# Reading a nanobody interface, edit by edit

The target is sugar fermentation stimulation protein B.

Target sequence: MESKLIDWHPADIIAGLRKKGTSMAAESRRNGLSSSTLANALTRPWPKGEVIIAKVLETDPWVIWPSRYHDPKTHAFIDRTRLMRSARRANSDTK

Starting nanobody, numbered sequentially rather than by an antibody scheme: QVQLVESGGGMVQPGGSLRLSCAASGFTGKDPSASWVRRAPGKGPEWVSVIVENGSNKSYADSVEGRFTISRDNAKNTLYLQMNSLKPEDTALYYCARPELGPYGRIRLYWGQGTQVTVSS

The predicted pose of the binder on its target:
Amino acid sequence: MESKLIDWHPADIIAGLRKKGTSMAAESRRNGLSSSTLANALTRPWPKGEVIIAKVLETDPWVIWPSRYHDPKTHAFIDRTRLMRSARRANSDTK
Amino acid sequence: QVQLVESGGGMVQPGGSLRLSCAASGFTGKDPSASWVRRAPGKGPEWVSVIVENGSNKSYADSVEGRFTISRDNAKNTLYLQMNSLKPEDTALYYCARPELGPYGRIRLYWGQGTQVTVSS
Repeated sequence: MESKLIDWHPADIIAGLRKKGTSMAAESRRNGLSSSTLANALTRPWPKGEVIIAKVLETDPWVIWPSRYHDPKTHAFIDRTRLMRSARRANSDTK
Repeated sequence: QVQLVESGGGMVQPGGSLRLSCAASGFTGKDPSASWVRRAPGKGPEWVSVIVENGSNKSYADSVEGRFTISRDNAKNTLYLQMNSLKPEDTALYYCARPELGPYGRIRLYWGQGTQVTVSS
């Protein structure tokens, strides 16, 4: 049987922002984006948007979306800031 | 300064049990993701377990599922791995690992020095 990590439900993320006195749209504008742009992190992988949301929620992106930060086969932690910003041509990181 | 220190390793017979501990200091995250990783002789790293949040979100490698239990005591800032029904193939150097978000969105993955587990008759 495969082990898998469970991401926060989008409703819990939105409610979390409301409990901090803000909203998805407000945080999107606060970060120089259109009101609807930050919500894209809820539906697709986007490291920059994930960091913005996690910071407001006072946690880490891999706590909110562990499935985006761990290899589903090996369970290894994935540094998505390296994969999304520059492609690696050599061997994967170890240690 | 961030530090991770593993302990609790040792020599046990097959079928025995061990409990590993990982003491963390210098980390700023509230409910960090944390992992146990092992390196058996002649093999690459194997991520055996991950815990996220307050401990309700966990995963295990197929090779240890049902036998190992990861847990965390946030008050003590300590991660545990309870290992039951140990087999010779569990012999390895066991590390704990924690990612941390650094400045400018860079991610750093911290490791301890490891604790040796040897399972042999």

All structures and binding outcomes here are computational predictions, and none has been measured.

## Mutant 1: I107N

The starting design serves as the current lead. Its I107, in CDR3, packs against target W62, Y69, F77, D79 and T81, and the edit swaps it for a polar side chain of similar size.

The mutant scores far below the lead and is dropped. It has no reliable predicted pose, so its contacts cannot be read. An amide is probably a poor match for this largely aromatic patch, since burying it sacrifices hydrogen bonds to water.

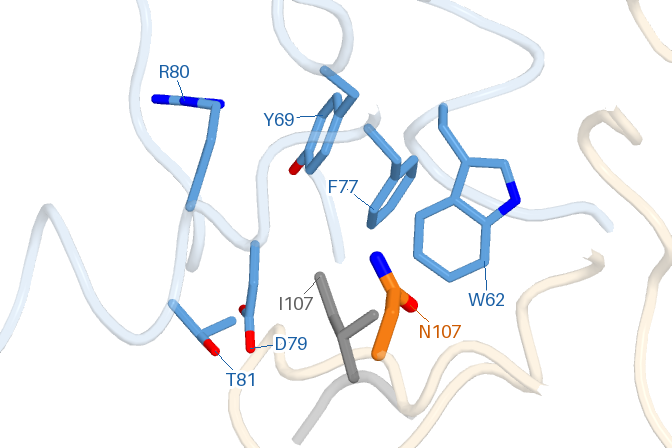
I107N laid onto the lead's pose, with the old side chain in gray, the new one in orange, and target W62, Y69, F77, D79, R80 and T81 in blue. Throughout, dashed lines are the polar contacts of just the one model drawn; some don't hold up in repeat predictions, and the text doesn't count them.

## Mutant 2: G29H and E53G

In the binder's CDR1, G29 makes no consistent contact with the target. In CDR2, E53 hydrogen-bonds to target W8 and rests against target V63.

Together the edits score above the lead, and both are carried forward. H29 lies against target E58, T59 and D60, with hydrogen bonds to D60 and the backbone of E58, while G53 only grazes target V63. Binder S33 gains a hydrogen bond to target H70, and binder E100 sits near the similarly charged target D60. Histidine's ability to both pack and donate hydrogen bonds may suit this acidic loop, but the comparison cannot separate the two edits.

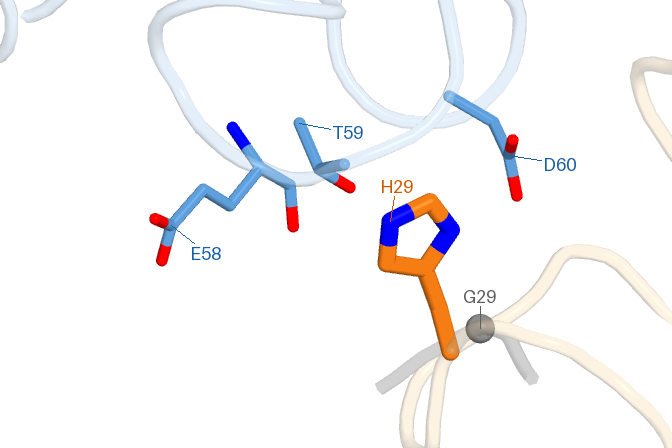
G29H beside target E58, T59 and D60.

## Mutant 3: P99D

P99, in the binder's CDR3, sits against the rings of target W62 and F77. Aspartate brings a negative charge and a freer backbone.

This scores far below the current lead, which stays in place. No dependable pose emerges. Proline probably contributes both a compact nonpolar surface and a restraint on the loop, and aspartate supplies neither.

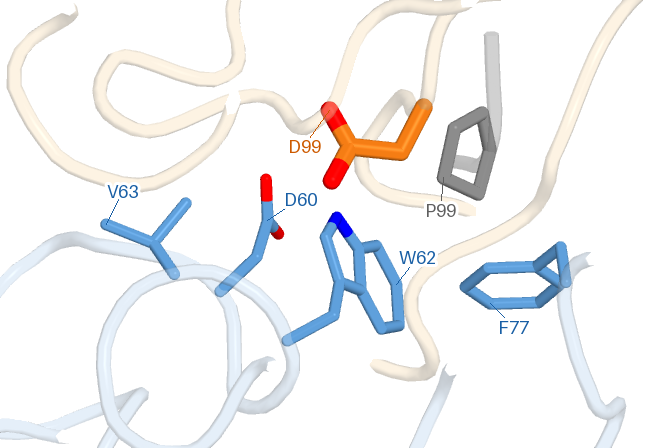
P99D laid onto the lead's pose, near target D60, W62, V63 and F77.

## Mutant 4: H29G, P32G and K58T

H29G removes the binder side chain that meets target E58, T59 and D60. Binder P32, also in CDR1, brushes target V63, and K58 in CDR2 lightly touches target K4 and L5.

The combination scores above the lead and replaces it. G29 has no lasting contact, G32 skims target D60, W62 and V63, and T58 skims target S3, K4 and L5. Binder E100 no longer lies close to target D60. These light contacts do not readily explain the gain. Reduced repulsion could help, or glycine at 32 could let CDR1 settle closer, but no single edit is isolated here.

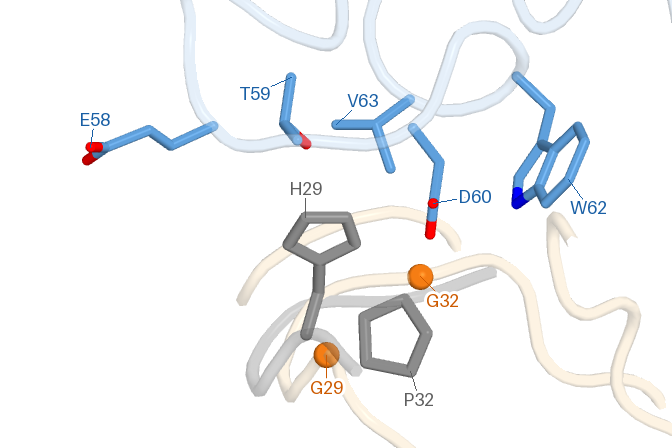
H29G and P32G with target E58, T59, D60, W62 and V63.

## Mutant 5: G32A

This edit adds a methyl group to binder G32, which just reaches target D60, W62 and V63.

It scores below the current lead, so glycine stays. A32 keeps only a faint contact with target V63. Binder V50 loses its packing on target H75, although binder E65 gains a hydrogen bond to the backbone of target S3. Sensitivity to so small an addition suggests either tight space or a backbone shape that favors glycine.

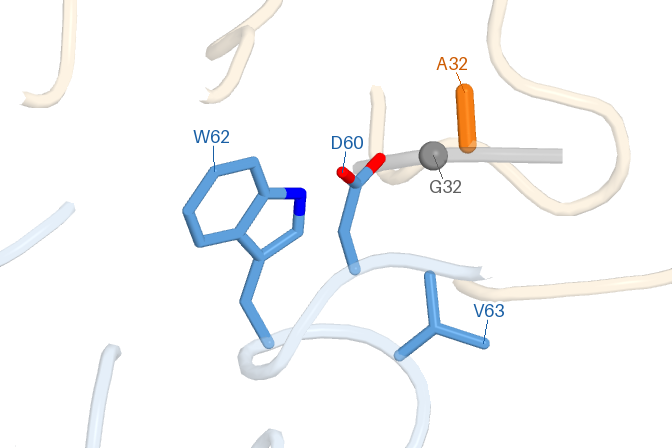
G32A beside target D60, W62 and V63.

## Mutant 6: E100R

Binder E100, in CDR3, makes only glancing contact with target W62. Arginine reverses its charge.

The mutant scores about level with the lead, and the edit is not kept. R100 touches the same tryptophan just as lightly, which suggests that this side chain contributes little with either charge.

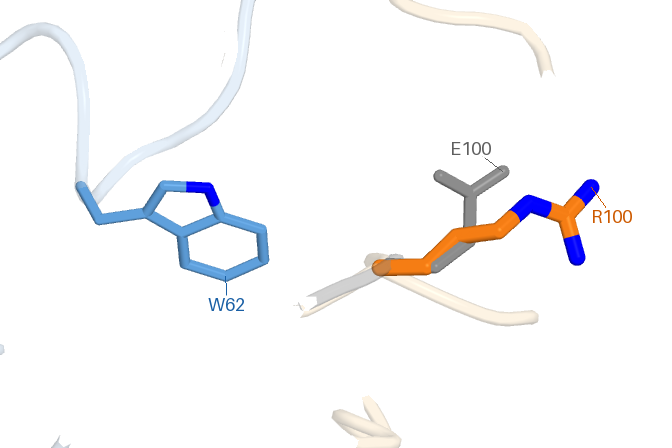
E100R next to target W62.

## Mutant 7: S33Q, N57F and E100V

Each binder CDR receives an edit. S33 packs against target W62 and hydrogen-bonds to target H70. N57 lies on target L5 and I6 and hydrogen-bonds to the I6 backbone, while E100 grazes target W62.

The trio scores far below the current lead and is discarded. The prediction cannot place it with confidence. Glutamine may be too long for the serine's site, and the phenylalanine side chain cannot make the asparagine's hydrogen bond, but each edit's share is unknown.

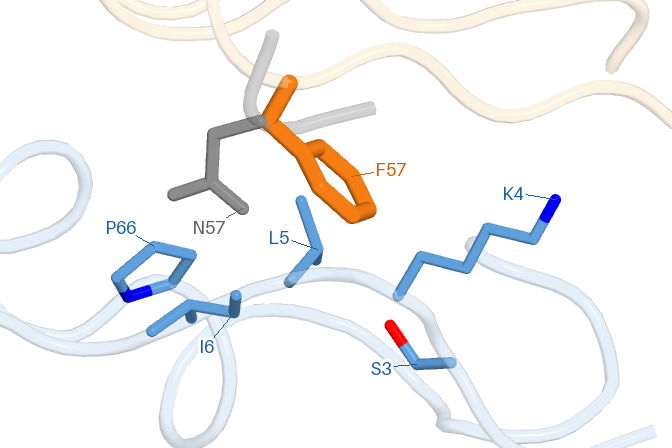
N57F with target S3, K4, L5, I6 and P66.

## Mutant 8: D31W, V52W and L101I

Binder D31, in CDR1, brushes target V63. V52, in CDR2, nestles against target L5, V63 and P66, and L101, in CDR3, against target V51, P61 and W62.

Scoring far below the lead, this mutant is set aside. Its pose shifts: W31 finds no steady partner, W52 meets target K4, L5, H70 and H75, and I101 keeps the leucine's partners. Binder T58 and S59 gain contacts with target K4 and H75, respectively. However, binder W47 loses target H75 and F77, binder V50 loses target H70, and binder E100 approaches the like charge of target D60. One possibility is that the bulk at 52 pries neighboring residues away, though the other edits may contribute.

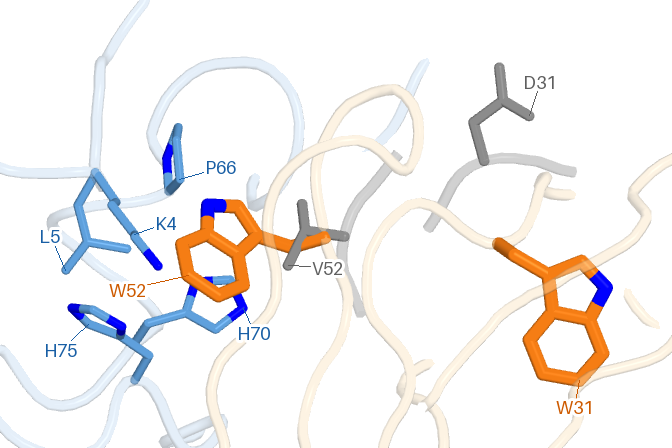
V52W and D31W, with the old binder laid onto the new pose and target K4, L5, P66, H70 and H75 drawn.

## Mutant 9: S33H, P99Y and L101T

All three binder residues touch target W62. S33 also hydrogen-bonds to target H70, P99 meets target F77, and L101 meets target V51 and P61.

The result scores far below the current lead, and none of the edits is retained. Without a trustworthy pose, the cause is uncertain. Two new rings may crowd the target's tryptophan, while threonine offers less nonpolar surface than leucine.

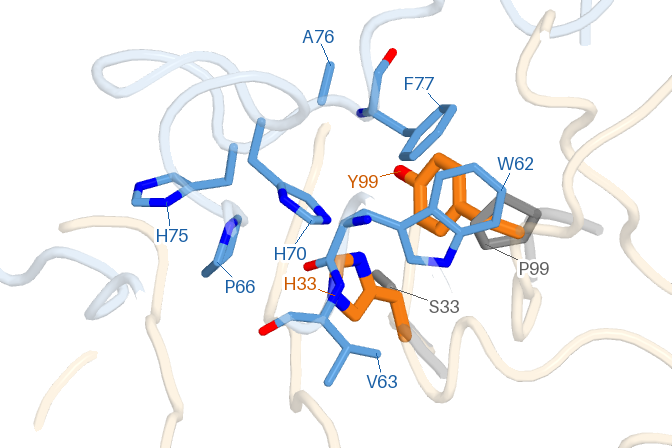
S33H and P99Y laid onto the lead's pose, among target residues including W62, H70 and F77.

## Mutant 10: L101W

Here binder L101 changes alone, putting a larger, aromatic side chain where leucine contacts target V51, P61 and W62.

Tryptophan scores far below leucine, so the lead stands. W101 still packs against target P61 and W62 and adds a hydrogen bond to target D60, but it loses target V51. The pose shifts, separating binder W47 from target F77 and binder V52 from target V63. The new hydrogen bond apparently cannot pay for disturbed packing elsewhere.

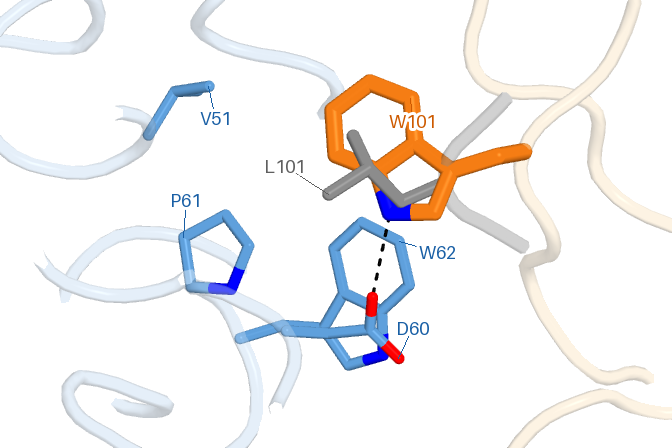
L101W with target V51, D60, P61 and W62.

## Mutant 11: G32L, P99W and I107H

Binder G32 lightly touches target D60, W62 and V63. Binder P99 and I107 both rest on target W62 and F77, and I107 also reaches target D79.

This set scores far below the current lead and is not adopted. No credible pose is found. Added bulk at 32 and 99 and added polarity at 107 are all plausible causes, consistent with the earlier single edits showing each position to be sensitive.

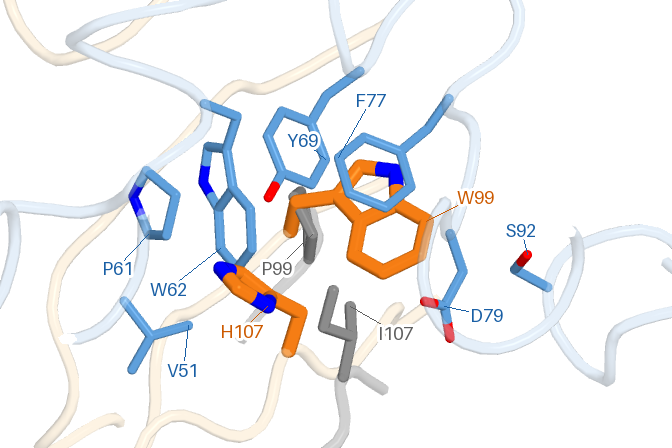
I107H and P99W laid onto the lead's pose, among target residues including W62, Y69, F77 and D79.

## Mutant 12: P99R

A long, positively charged side chain replaces binder P99, which contacts target W62 and F77.

The mutant scores far below the lead, and proline remains. R99 packs against target W62, Y69 and F77 and hydrogen-bonds to the Y69 backbone. Binder S35 and L109 pick up target F77, and binder V50 picks up target L5, but binder I107 loses target F77 and D79. Additional contacts need not mean a better design: displacing I107 and giving up proline's rigidity probably cost more than they return.

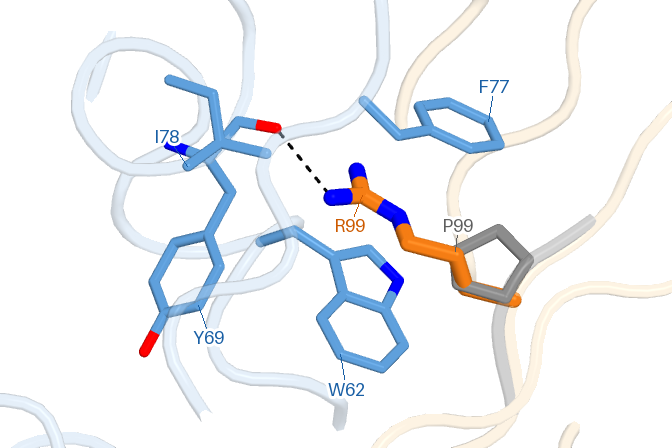
P99R with target W62, Y69, F77 and I78.

## Mutant 13: N57E

Binder N57 lies along target L5 and I6, hydrogen-bonded to the backbone of I6. Glutamate is one carbon longer and negatively charged.

It scores far below the current lead and is dropped. The nanobody adopts a different pose, in which E57 has no consistent target contact. Asparagine's side chain can donate as well as accept hydrogen bonds, whereas charged glutamate only accepts. The short, neutral amide likely helps anchor CDR2 to the target's N-terminal segment.

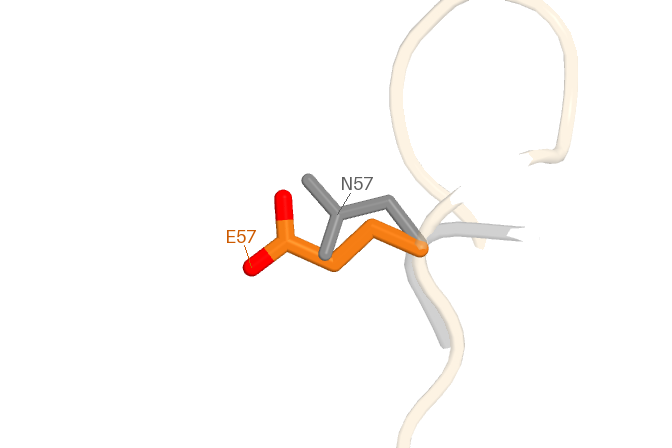
N57E with the old binder laid onto the new pose and no target residue near enough to draw.

## Mutant 14: D31G

This edit removes the side chain of binder D31, which only skims target V63.

The two designs score about the same, and the lead keeps its aspartate. G31 touches the same valine just as faintly, so the side chain seems dispensable in this setting.

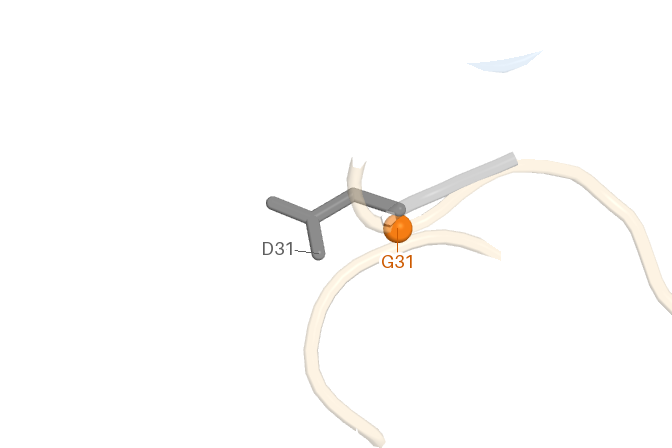
D31G, with no target residue near enough to draw.

## Mutant 15: G29H

Binder G29 has no regular partner on the target. Histidine returns to this position, now as the only edit.

The mutant scores above the current lead and takes its place. H29 packs along target E58, T59 and D60 and hydrogen-bonds to the E58 backbone. Binder D31 now hydrogen-bonds to target T59 and packs against target V63, and binder V50 gains target L5. This time the credit belongs to histidine, which probably fastens CDR1 to the target loop. It also suggests that mutant 4 improved despite losing H29.

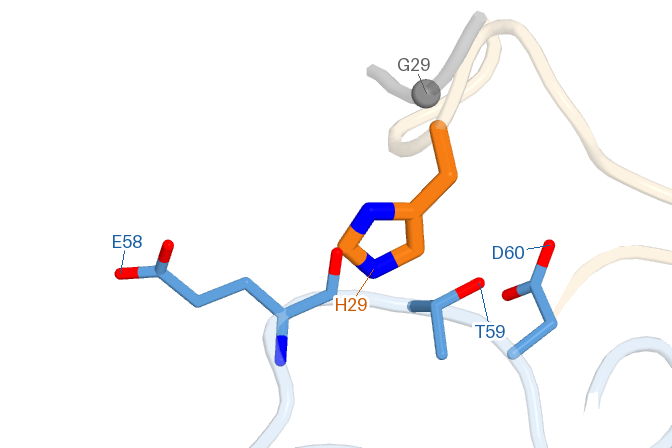
G29H alongside target E58, T59 and D60.

## Mutant 16: G53D and Y104G

In the binder, G53 of CDR2 grazes target V63, while Y104 of CDR3 has no stable target contact.

The pair scores far below the lead, and neither edit is kept. The pose is different, with D53 forming a salt bridge to target R18 and G104 brushing target E58. That salt bridge belongs to another arrangement, so it is no simple addition to the old interface. The new charge may redirect the binder, or glycine may loosen CDR3.

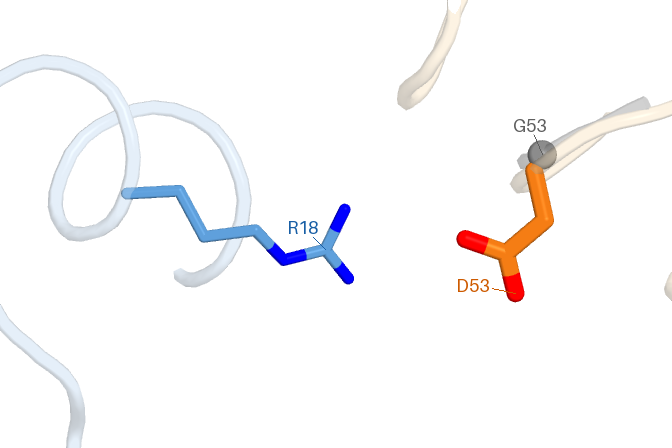
G53D and target R18, with the old binder laid onto the new pose.

## Mutant 17: P99F

Phenylalanine places an aromatic ring where binder P99 meets target W62 and F77.

It scores far below the current lead and is discarded. The prediction settles on no reliable pose. With acidic, basic and aromatic replacements each faring badly alone, hydrophobicity seems insufficient here. Proline's compact shape and constrained backbone are the likelier requirements.

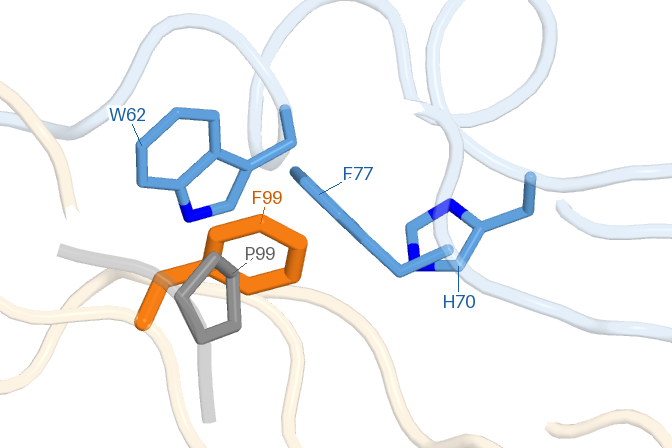
P99F laid onto the lead's pose, near target W62, H70 and F77.

## Mutant 18: T58K

Binder T58 makes slight contact with target S3, K4 and L5. The edit restores the starting lysine.

The mutant scores roughly even with the lead, which retains threonine. K58 grazes the same residues. Since this swap matters little and histidine at 29 helps, P32G becomes the likeliest source of the gain in mutant 4, although it is never tested alone.

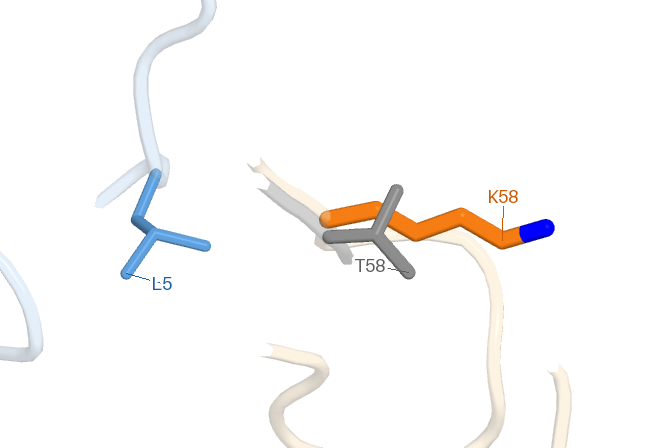
T58K beside target L5.

## Mutant 19: S33D and N57L

Binder S33 touches target W62 and hydrogen-bonds to target H70. Binder N57 packs against target L5 and I6 and hydrogen-bonds to the latter's backbone.

These edits score far below the current lead, leaving it unchanged. There is no dependable pose to inspect. Aspartate would put a charge against the target's tryptophan, and leucine matches asparagine's size without its hydrogen-bonding amide. Either or both could be responsible.

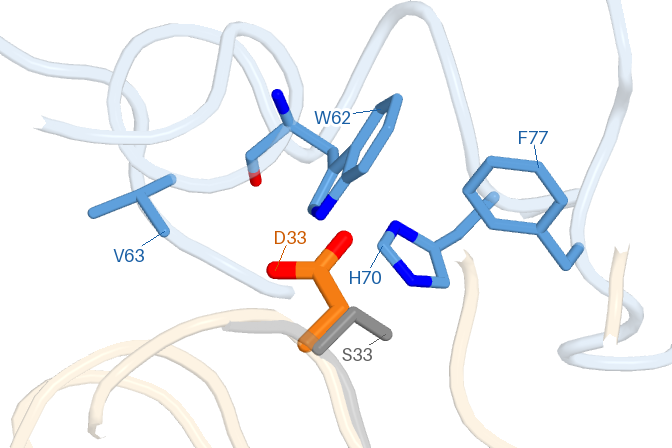
S33D laid onto the lead's pose, near target W62, V63, H70 and F77.

## The final design: G29H, P32G, E53G and K58T

The best design overall is mutant 15: QVQLVESGGGMVQPGGSLRLSCAASGFTHKDGSASWVRRAPGKGPEWVSVIVGNGSNTSYADSVEGRFTISRDNAKNTLYLQMNSLKPEDTALYYCARPELGPYGRIRLYWGQGTQVTVSS

It scores far above the starting nanobody, and its interface is predicted with confidence.

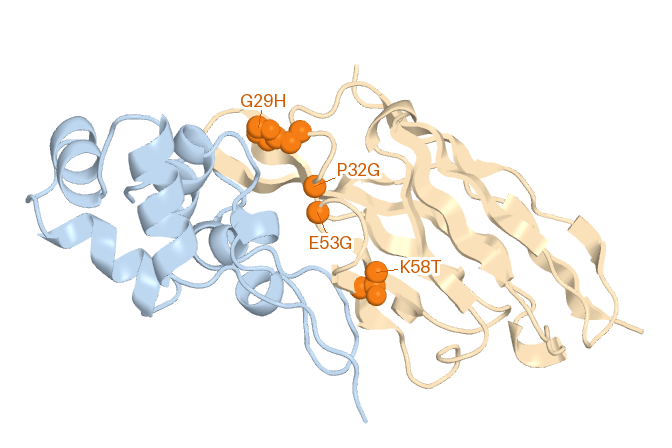
The whole final complex, with the target in pale blue, the binder in pale orange and the side chains that differ from the start as orange spheres.

## What this target wants from a binder

The predictions favor closely fitting nonpolar side chains around target W62 and F77. In the binder's CDR3, that means proline at 99, leucine at 101 reaching target V51 and P61, and isoleucine at 107. Binder W47, V50 and V52 extend the packing across target L5, V63, P66, H70 and H75 to F77, though none of them is edited alone.

Around that core, the favored design makes well-placed hydrogen bonds. Binder H29 and N57 hold the target backbone at E58 and I6, respectively, and single edits support both choices. The binder's small S33 bonds to target H70, but its importance is inferred only from combined edits. Glycine is preferred to alanine at binder position 32, while the separate value of glycine at 53 is unknown. Binder positions 31, 58 and 100 tolerate the single swaps tried.

The predictions disfavor replacing binder P99, or placing asparagine at 107, glutamate at 57 or tryptophan at 101. Less certainly, they disfavor bulk at 52 and larger or charged side chains at 33. Across the series, a new hydrogen bond or salt bridge does not rescue predicted binding when the established packing or pose is lost.